# Shaping a minibinder against a halobacterial Tat pathway signal protein

An arginine lies on one strand of the target, a Tat pathway signal protein from Halobacteria, offering both a positive charge and a long flank for packing. A helical minibinder of 68 residues was modelled across it. All structures and effects on binding described here were computed, not measured.

Target sequence: MSPPLSRRRFLSVYATGGFVSLTGCSTIDRSDESVDGVVWQKKVQVELTQTEGSVLTDILRLQFDRDRDEVFGVFDPEYVDGAINDASVAVSSELHDTLTTEFDRVNYKIKLGPVNDAGDHVHAQAHRTAFNELPLAGHASVEKFWVEETDDLRVGYVRPKETEPPSQPPSTCDISRFNLGANYDRY

Starting binder: MSEEYLEALEDYEESEDKLVELFSNADKSELRKLIFNIAEDEEVPIDERNILREIIMDKVMDAYAERR

The predicted pose of the binder on its target:
């Protein structure tokens, strides 16, 4: 039997930064498309070059649990201190500079979409300033656009058009430390 | 190949309880090791292994939220 998603479509969705591409042709006209929804997840990822290529790993990954009105996830305390307990997730220019000095690349990613249709959630990258404006657990209207990575690959990005932070900040719970080196062969 | 992805997803499903338990612990190092082991197949290109690990971590976090 064929897999749930073809290998090509599976890779296209995640390699392009999260625009859902169930019908490859519909992704051609994406530069002016607007999407609204809840900001479900915010991630800061780094690329670490190894012998076989680049490995991606999170230094911060936070997710909103709407049923409990809580934010949970993981972070690496070497780079992110404990000031994330208000669910505000912002990366300073100083932290960005540190990450781009120590790693080959830093990626800012979000997951955004409607409350009752997870299949319509968008997985996308954002530039740092756009990432900082997108409120975890809040609502956002975003514009999608493409950034060319190679001749054959475009990566999906978003920028905010309108944002609305949550009316009450969610509580933060179950945010756990991890050591990036222990999980990612950096040592 | 697609066969390797299906095997990894089946291994995830068999390991879900353990992965969720590891996620709920304060020390996430064993979680990351297990996820890396599930997605480790040197015949699969590293970009595809990265994507699989992203998917597995999303599944673990969704399962954790549902069960707690």
């Amino acid at each position: 039997m064929s897999p749930p998603l073809s290998r090509r479509r599976f890779l296209s969705v995640y390699a392009t930064g999260g625009f859902v591409s169930l019908t490859g042709c519909s992704t051609i006209d994406r530069s002016d498309e607007s999407v609204d929804g809840v900001v479900w997840q915010k991630k800061v990822q780094v690329e670490l070059t190894q012998t076989e290529g680049s490995v991606l790993t999170d230094i911060l990954r936070l997710q909103f649990d709407r049923d409990r009105d809580e934010v949970f996830g993981v972070f690496d305390p070497e780079y992110v201190d404990g000031a994330i307990n208000d669910a505000s997730v912002a990366v300073s220019s100083e932290l960005h500079d540190t990450l781009t000095t120590e790693f080959d690349r830093v990626n800012y990613k979000i997951k955004l979409g409607p409350v009752n249709d997870a299949g319509d959630h968008v997985h996308a990258q954002a530039h740092r300033t756009a990432f900082n404006e997108l409120p975890l657990a809040g609502h956002a209207s975003v514009e999608k656009f493409w950034v060319e990575e190679t001749d054959d690959l475009r990566v999906g990005y978003v920028r905010p058009k309108e944002t609305e932070p949550p009316s009450q900040p969610p509580s933060t719970c179950d945010i756990s430390r991890f050591n990036l080196g222990a999980n990612y062969d950096r040592y | 190949m697609s066969e390797e992805y299906l095997e990894a997803l089946e291994d995830y499903e068999e390991s879900e309880d353990k992965l969720v338990e590891l996620f709920s612990n304060a020390d996430k190092s064993e979680l990351r090791k297990l996820i890396f082991n599930i997605a480790e197949d040197e015949e699969v290109p590293i970009d595809e292994r990265n994507i699989l690990r992203e998917i597995i971590m999303d599944k673990v976090m969704d399962a954790y939220a549902e069960r707690r």

The binder's third helix ran past this residue, Arg61, and the target's Phe72, while its second helix met the target's Val74 and Phe178. Each round was compared with the reference, the best design up to that point.

## Round 1: E48L and A65T

Modelling placed E48L with A65T far below the reference. In the binder's third helix, Glu48 had rested against target Leu11, and Ala65 had touched target Phe72 while its backbone hydrogen-bonded to target Arg68. The variant found no reliable placement, so neither edit could be singled out.

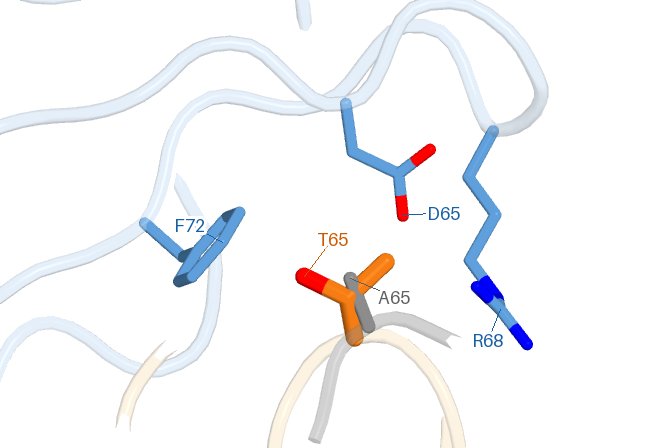
A65T beside target Asp65, Arg68 and Phe72, with the old side chain gray, the new one orange and target residues blue. Only one of the repeated predictions is pictured each time, with dashes for its possible hydrogen bonds; only those that persist from model to model count as bonds in the text.

## Round 2: F36S and I51L

With F36S and I51L present, the binder's predicted hold loosened greatly. Phe36, in its second helix, had covered target Val55, and Ile51, in its third, had met target Leu11 and Tyr14. Serine offers far less nonpolar surface than phenylalanine, but the complex was too uncertain to establish a cause.

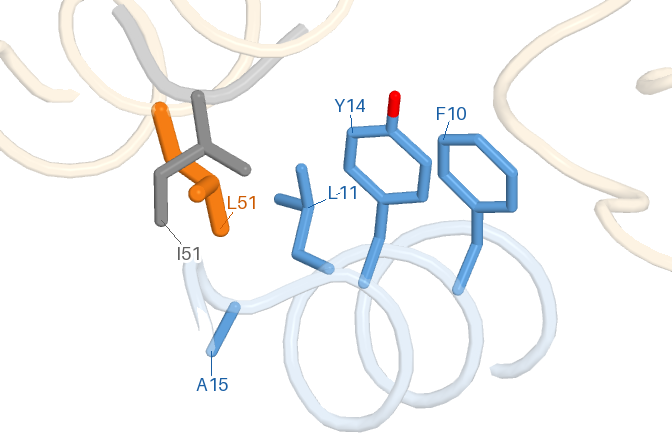
I51L near target Leu11 and Tyr14.

## Round 3: M61D and R68Y

The variant carrying M61D and R68Y was modelled as a much weaker binder. The binder's Met61 had lain against target Arg61, Gln63 and Phe72, and its terminal Arg68 had formed salt bridges with target Asp65, Glu70 and Asp174. No dependable pose emerged. Either a charge beside the aromatic ring or the loss of those bridges could have been responsible.

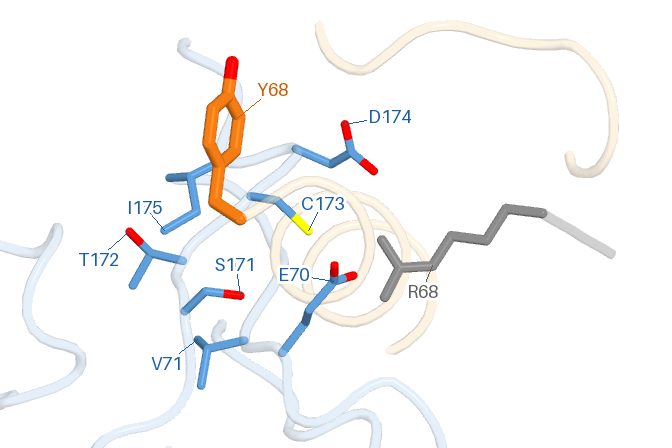
R68Y, laid onto the earlier design's pose, near target Glu70 and Asp174.

## Round 4: A26G, I51E and E54D

After A26G, I51E and E54D, predicted affinity improved. The binder's Glu54 had paired with target Lys43 and Lys109. In a shifted pose, the shorter Asp54 paired with Lys43 and Arg61 and kept the hydrogen bond to target Gln45, although it sat near the like charge of target Asp58.

The binder's Glu51 only grazed target Tyr14, and Gly26 gave up a faint loop contact with target Ser176 and Arg177. The bridge to Arg61 was a plausible source of the gain, though no edit was isolated. All three were carried into the new reference.

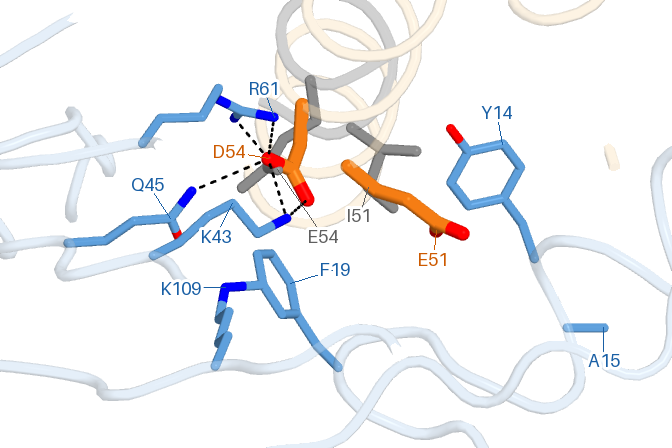
E54D and I51E with target Tyr14, Lys43, Gln45, Arg61 and Lys109.

## Round 5: S29N, F36R and N50D

The computed effect of S29N, F36R and N50D was roughly neutral. The binder's Asn50 had hydrogen-bonded to the backbone of target Ser54 and Leu56; Asp50 kept the Leu56 bond and the local packing. Neither Asn29 nor Arg36 engaged the target steadily. The pose moved, parting the binder's Lys28 and Met57 from target Val74 at no evident net cost. The reference stayed.

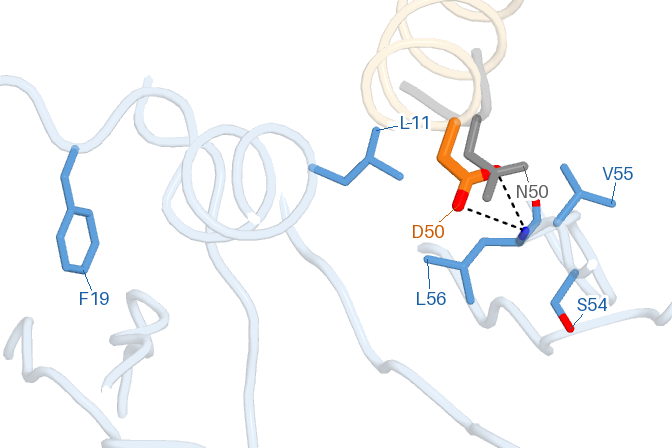
N50D alongside target Ser54, Val55 and Leu56.

## Round 6: E10W, E13S and D54A

The prediction put E10W, E13S and D54A far beneath the reference, with no trustworthy pose. The binder's first-helix Glu10 and Glu13 had made no lasting target contact. Suspicion therefore fell on Ala54, which could not pair with target Lys43 or Arg61, although an effect of the other edits on the fold remained possible.

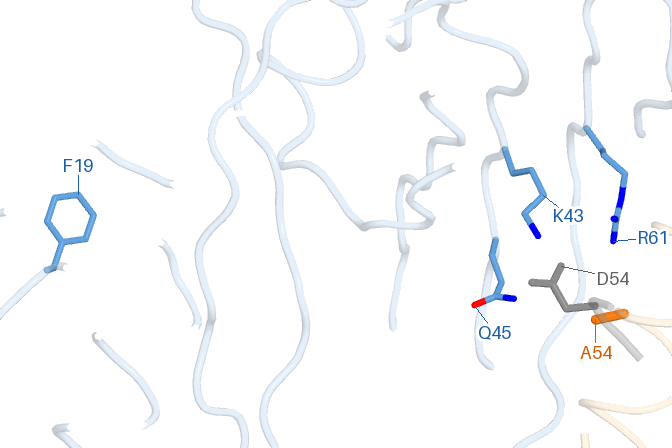
D54A facing target Lys43, Gln45 and Arg61.

## Round 7: D54S, M57L and K59R

Once D54S, M57L and K59R were introduced, the modelled grip weakened. The binder's Ser54 hydrogen-bonded to target Arg61 but could form no salt bridge. Its Leu57 still lay on Arg61 while exchanging target Val74 for Leu180, and its Lys28 also left Val74. Position 59 remained disengaged. The lost charge and altered packing could both have contributed.

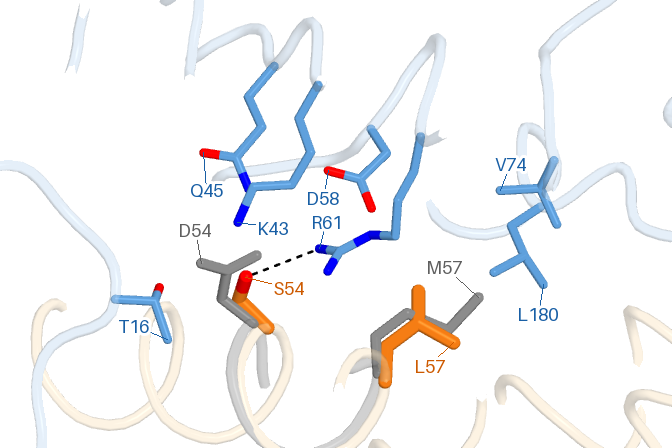
D54S and M57L among target Lys43, Arg61, Val74 and Leu180.

## Round 8: K28R, N50Y and D58N

The design with K28R, N50Y and D58N appeared far weaker in the model. In a displaced pose, the binder's Arg28 kept the lysine's contacts and added target Arg177. Its bulky Tyr50 bonded to target Gln45 instead of the backbone of Ser54 and Leu56, while its Asp54 lost Gln45. Its Asn58 reduced a salt bridge with target Arg61 to a hydrogen bond. These third-helix losses seemed the likelier cause.

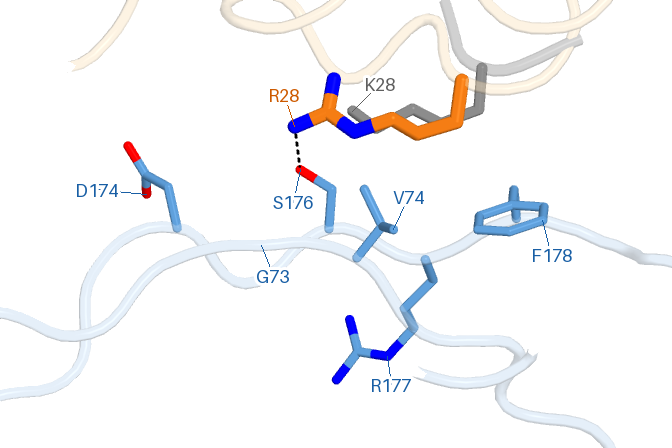
K28R against target Val74, Ser176, Arg177 and Phe178.

## Round 9: Y64H and A65M

Expected affinity declined with Y64H and A65M. Near the end of the binder's third helix, His64 preserved the tyrosine's hydrogen bond to target Asp174 but not its packing on target Phe72. Met65 kept the alanine's contacts and also reached target Asp65. The smaller, more polar ring at position 64 may have covered Phe72 too poorly.

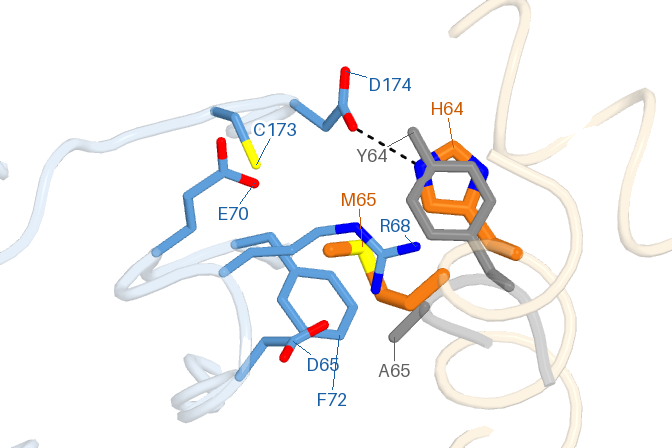
Y64H and A65M around target Asp65, Arg68, Phe72 and Asp174.

## Round 10: K28I and S29N

Against the reference, K28I with S29N brought a predicted improvement. In the binder's second helix, Ile28 gave up the lysine's hydrogen bond to target Ser176 and nestled against Val74, Ser176, Arg177 and Phe178, a partly nonpolar patch suited to a branched hydrocarbon. Where Ser29 had been idle, Asn29 touched Phe178 and hydrogen-bonded with target Asn179 and Asn183.

The binder's Phe23 also gained target Gly73, and its Arg32 bonded to Asn183. Asn29 had made no steady contact in round 5, so its role probably depended on its surroundings. Both edits joined the reference.

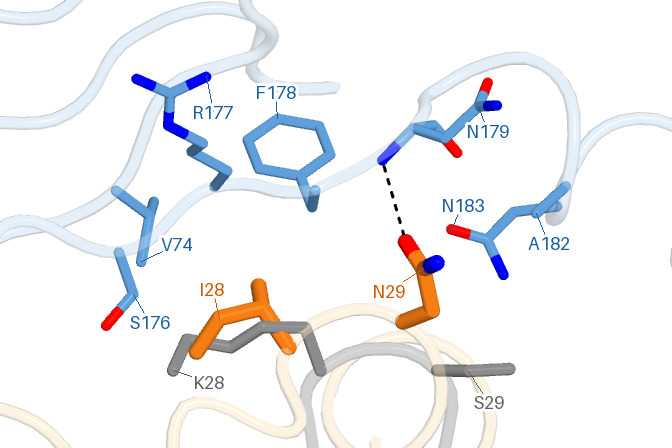
K28I and S29N with target Val74, Phe178, Asn179 and Asn183.

## Round 11: R32Y and I46K

Modelling left R32Y with I46K about level with the reference, which was retained. The binder's Tyr32 stayed on target Phe178 but hydrogen-bonded to target Asp58 instead of Thr57 and Asn183. Its Lys46, replacing a marginally engaged isoleucine, formed a salt bridge with target Glu52 as its Arg49 lost one. These exchanges, together with new bonds to target Arg186, apparently balanced out.

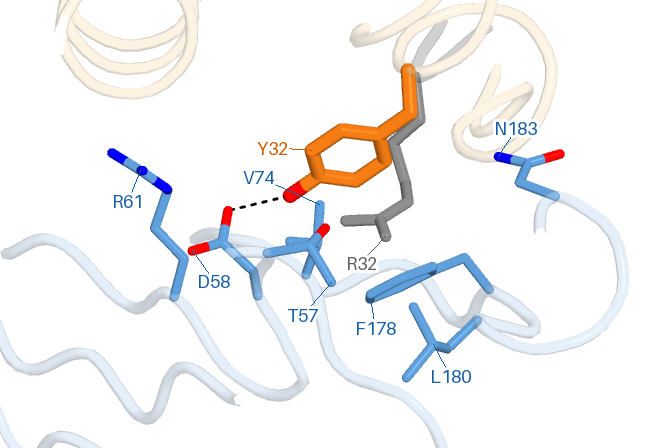
R32Y near target Thr57, Asp58, Phe178 and Asn183.

## Round 12: E3K, F36R and I55V

Given E3K, F36R and I55V, the predicted hold remained much the same. The binder's Phe36, by then resting on target Tyr187, became an arginine bonded to the backbone of target Asn183, while its Asn29 and Arg32 released that residue. Binder positions 3 and 55 had no stable contacts either way. As in round 5, the ring at 36 seemed dispensable. The edits were not kept.

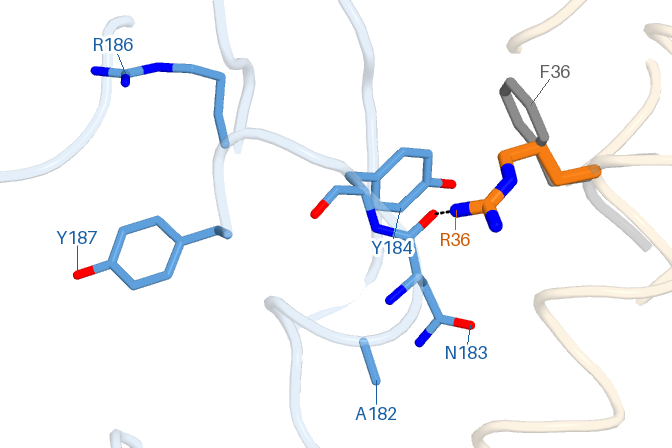
F36R beside target Asn183 and Tyr187.

## Round 13: L6A and N50S

The L6A and N50S variant was computed to bind about as well as the reference, and did not replace it. Binder position 6 made no persistent contact. The binder's Ser50 let go of target Ser54 and Val55 but, like Asp50 earlier, retained packing and a hydrogen bond at target Leu56. A small polar side chain appeared sufficient there.

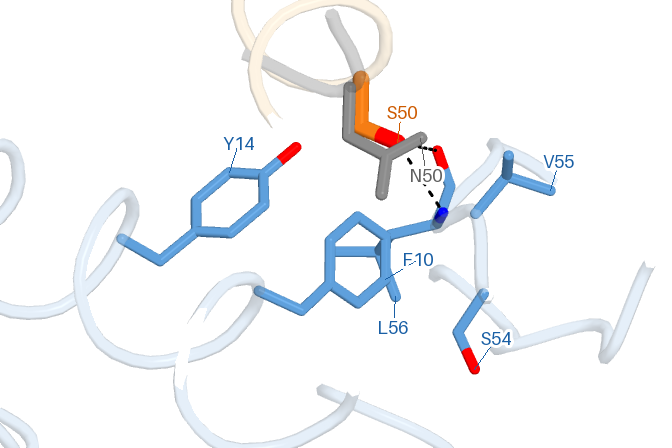
N50S next to target Ser54, Val55 and Leu56.

## Round 14: E3D, F23V and I46M

Predicted affinity fell sharply with E3D, F23V and I46M. The binder's first-helix Phe23 had spanned target Phe72, Gly73 and Val74, whereas Val23 touched Phe178 instead. The pose shifted, drawing the binder's Ile28 off Val74 and its Asn29 off Phe178. Met46 packed more fully around target Glu52 and Val55, and Asp3 stayed clear. Losing the large ring was the most plausible explanation.

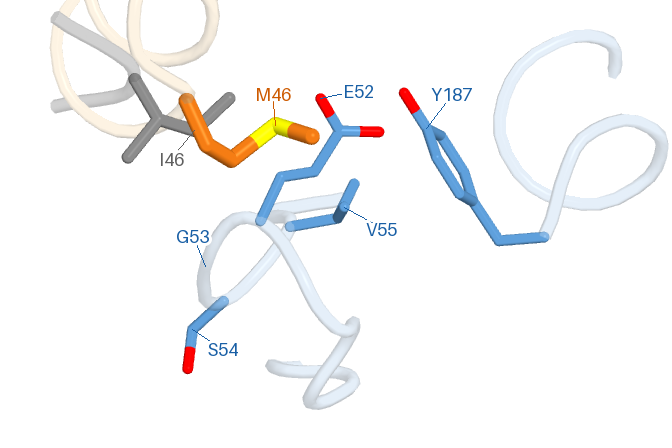
I46M among target Glu52, Gly53, Val55 and Tyr187.

## Round 15: N50K and D54Y

The modelled effect of N50K and D54Y was a large reduction in binding. The binder's Lys50 paired with target Glu47 but abandoned the backbone bonds to target Ser54 and Leu56. Its Tyr54 lay against target Lys43 and Gln45 and hydrogen-bonded to the lysine, without the aspartate's salt bridges. A new bridge from binder Asp58 to Lys43 evidently did not compensate.

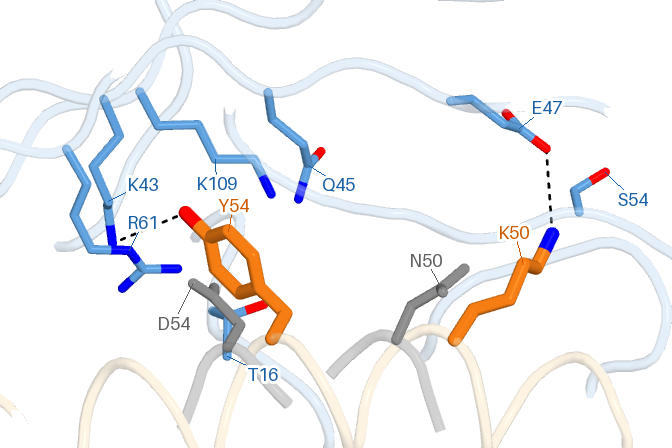
D54Y and N50K with target Lys43, Gln45, Glu47, Ser54 and Arg61.

## The final design

The best design came from round 10 and carried A26G, K28I, S29N, I51E and E54D. It was predicted to bind far better than the starting binder, with a confidently modelled interface.

Final binder: MSEEYLEALEDYEESEDKLVELFSNGDINELRKLIFNIAEDEEVPIDERNELRDIIMDKVMDAYAERR

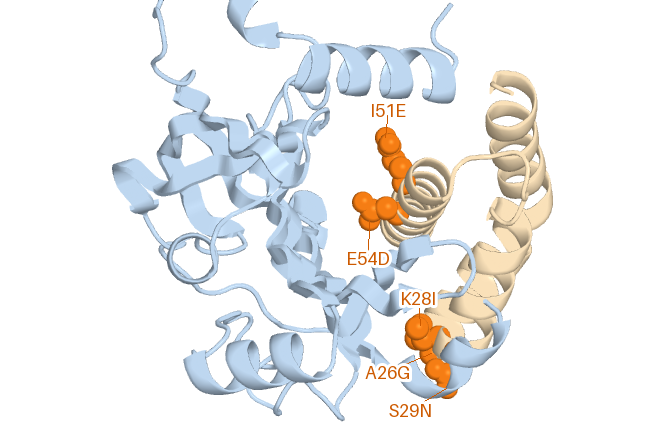
The whole final complex, with the target pale blue, the binder pale orange and side chains that differ from the start as orange spheres.

## What the target wants

Since edits were always tested in groups, these preferences are inferences. The predictions favored acidic side chains at binder positions 54 and 58, facing target Lys43 and Arg61; every variant that neutralized either fared worse. At binder position 50 they favored a small polar residue able to reach the backbone of target Leu56, and disfavored tyrosine and lysine.

They also favored nonpolar cover for target Phe72 and Val74, supplied by the binder's Phe23, Met57, Met61, Tyr64 and Ala65. The binder's Ile28 with Asn29 suited the surface around target Phe178, and its terminal Arg68 complemented target Asp65, Glu70 and Asp174. Binder positions 32, 36 and 46 accepted some substitutions. The predictions argued against shrinking the rings at 23 and 64, placing an acid at 61, or giving up the positive charge at 68.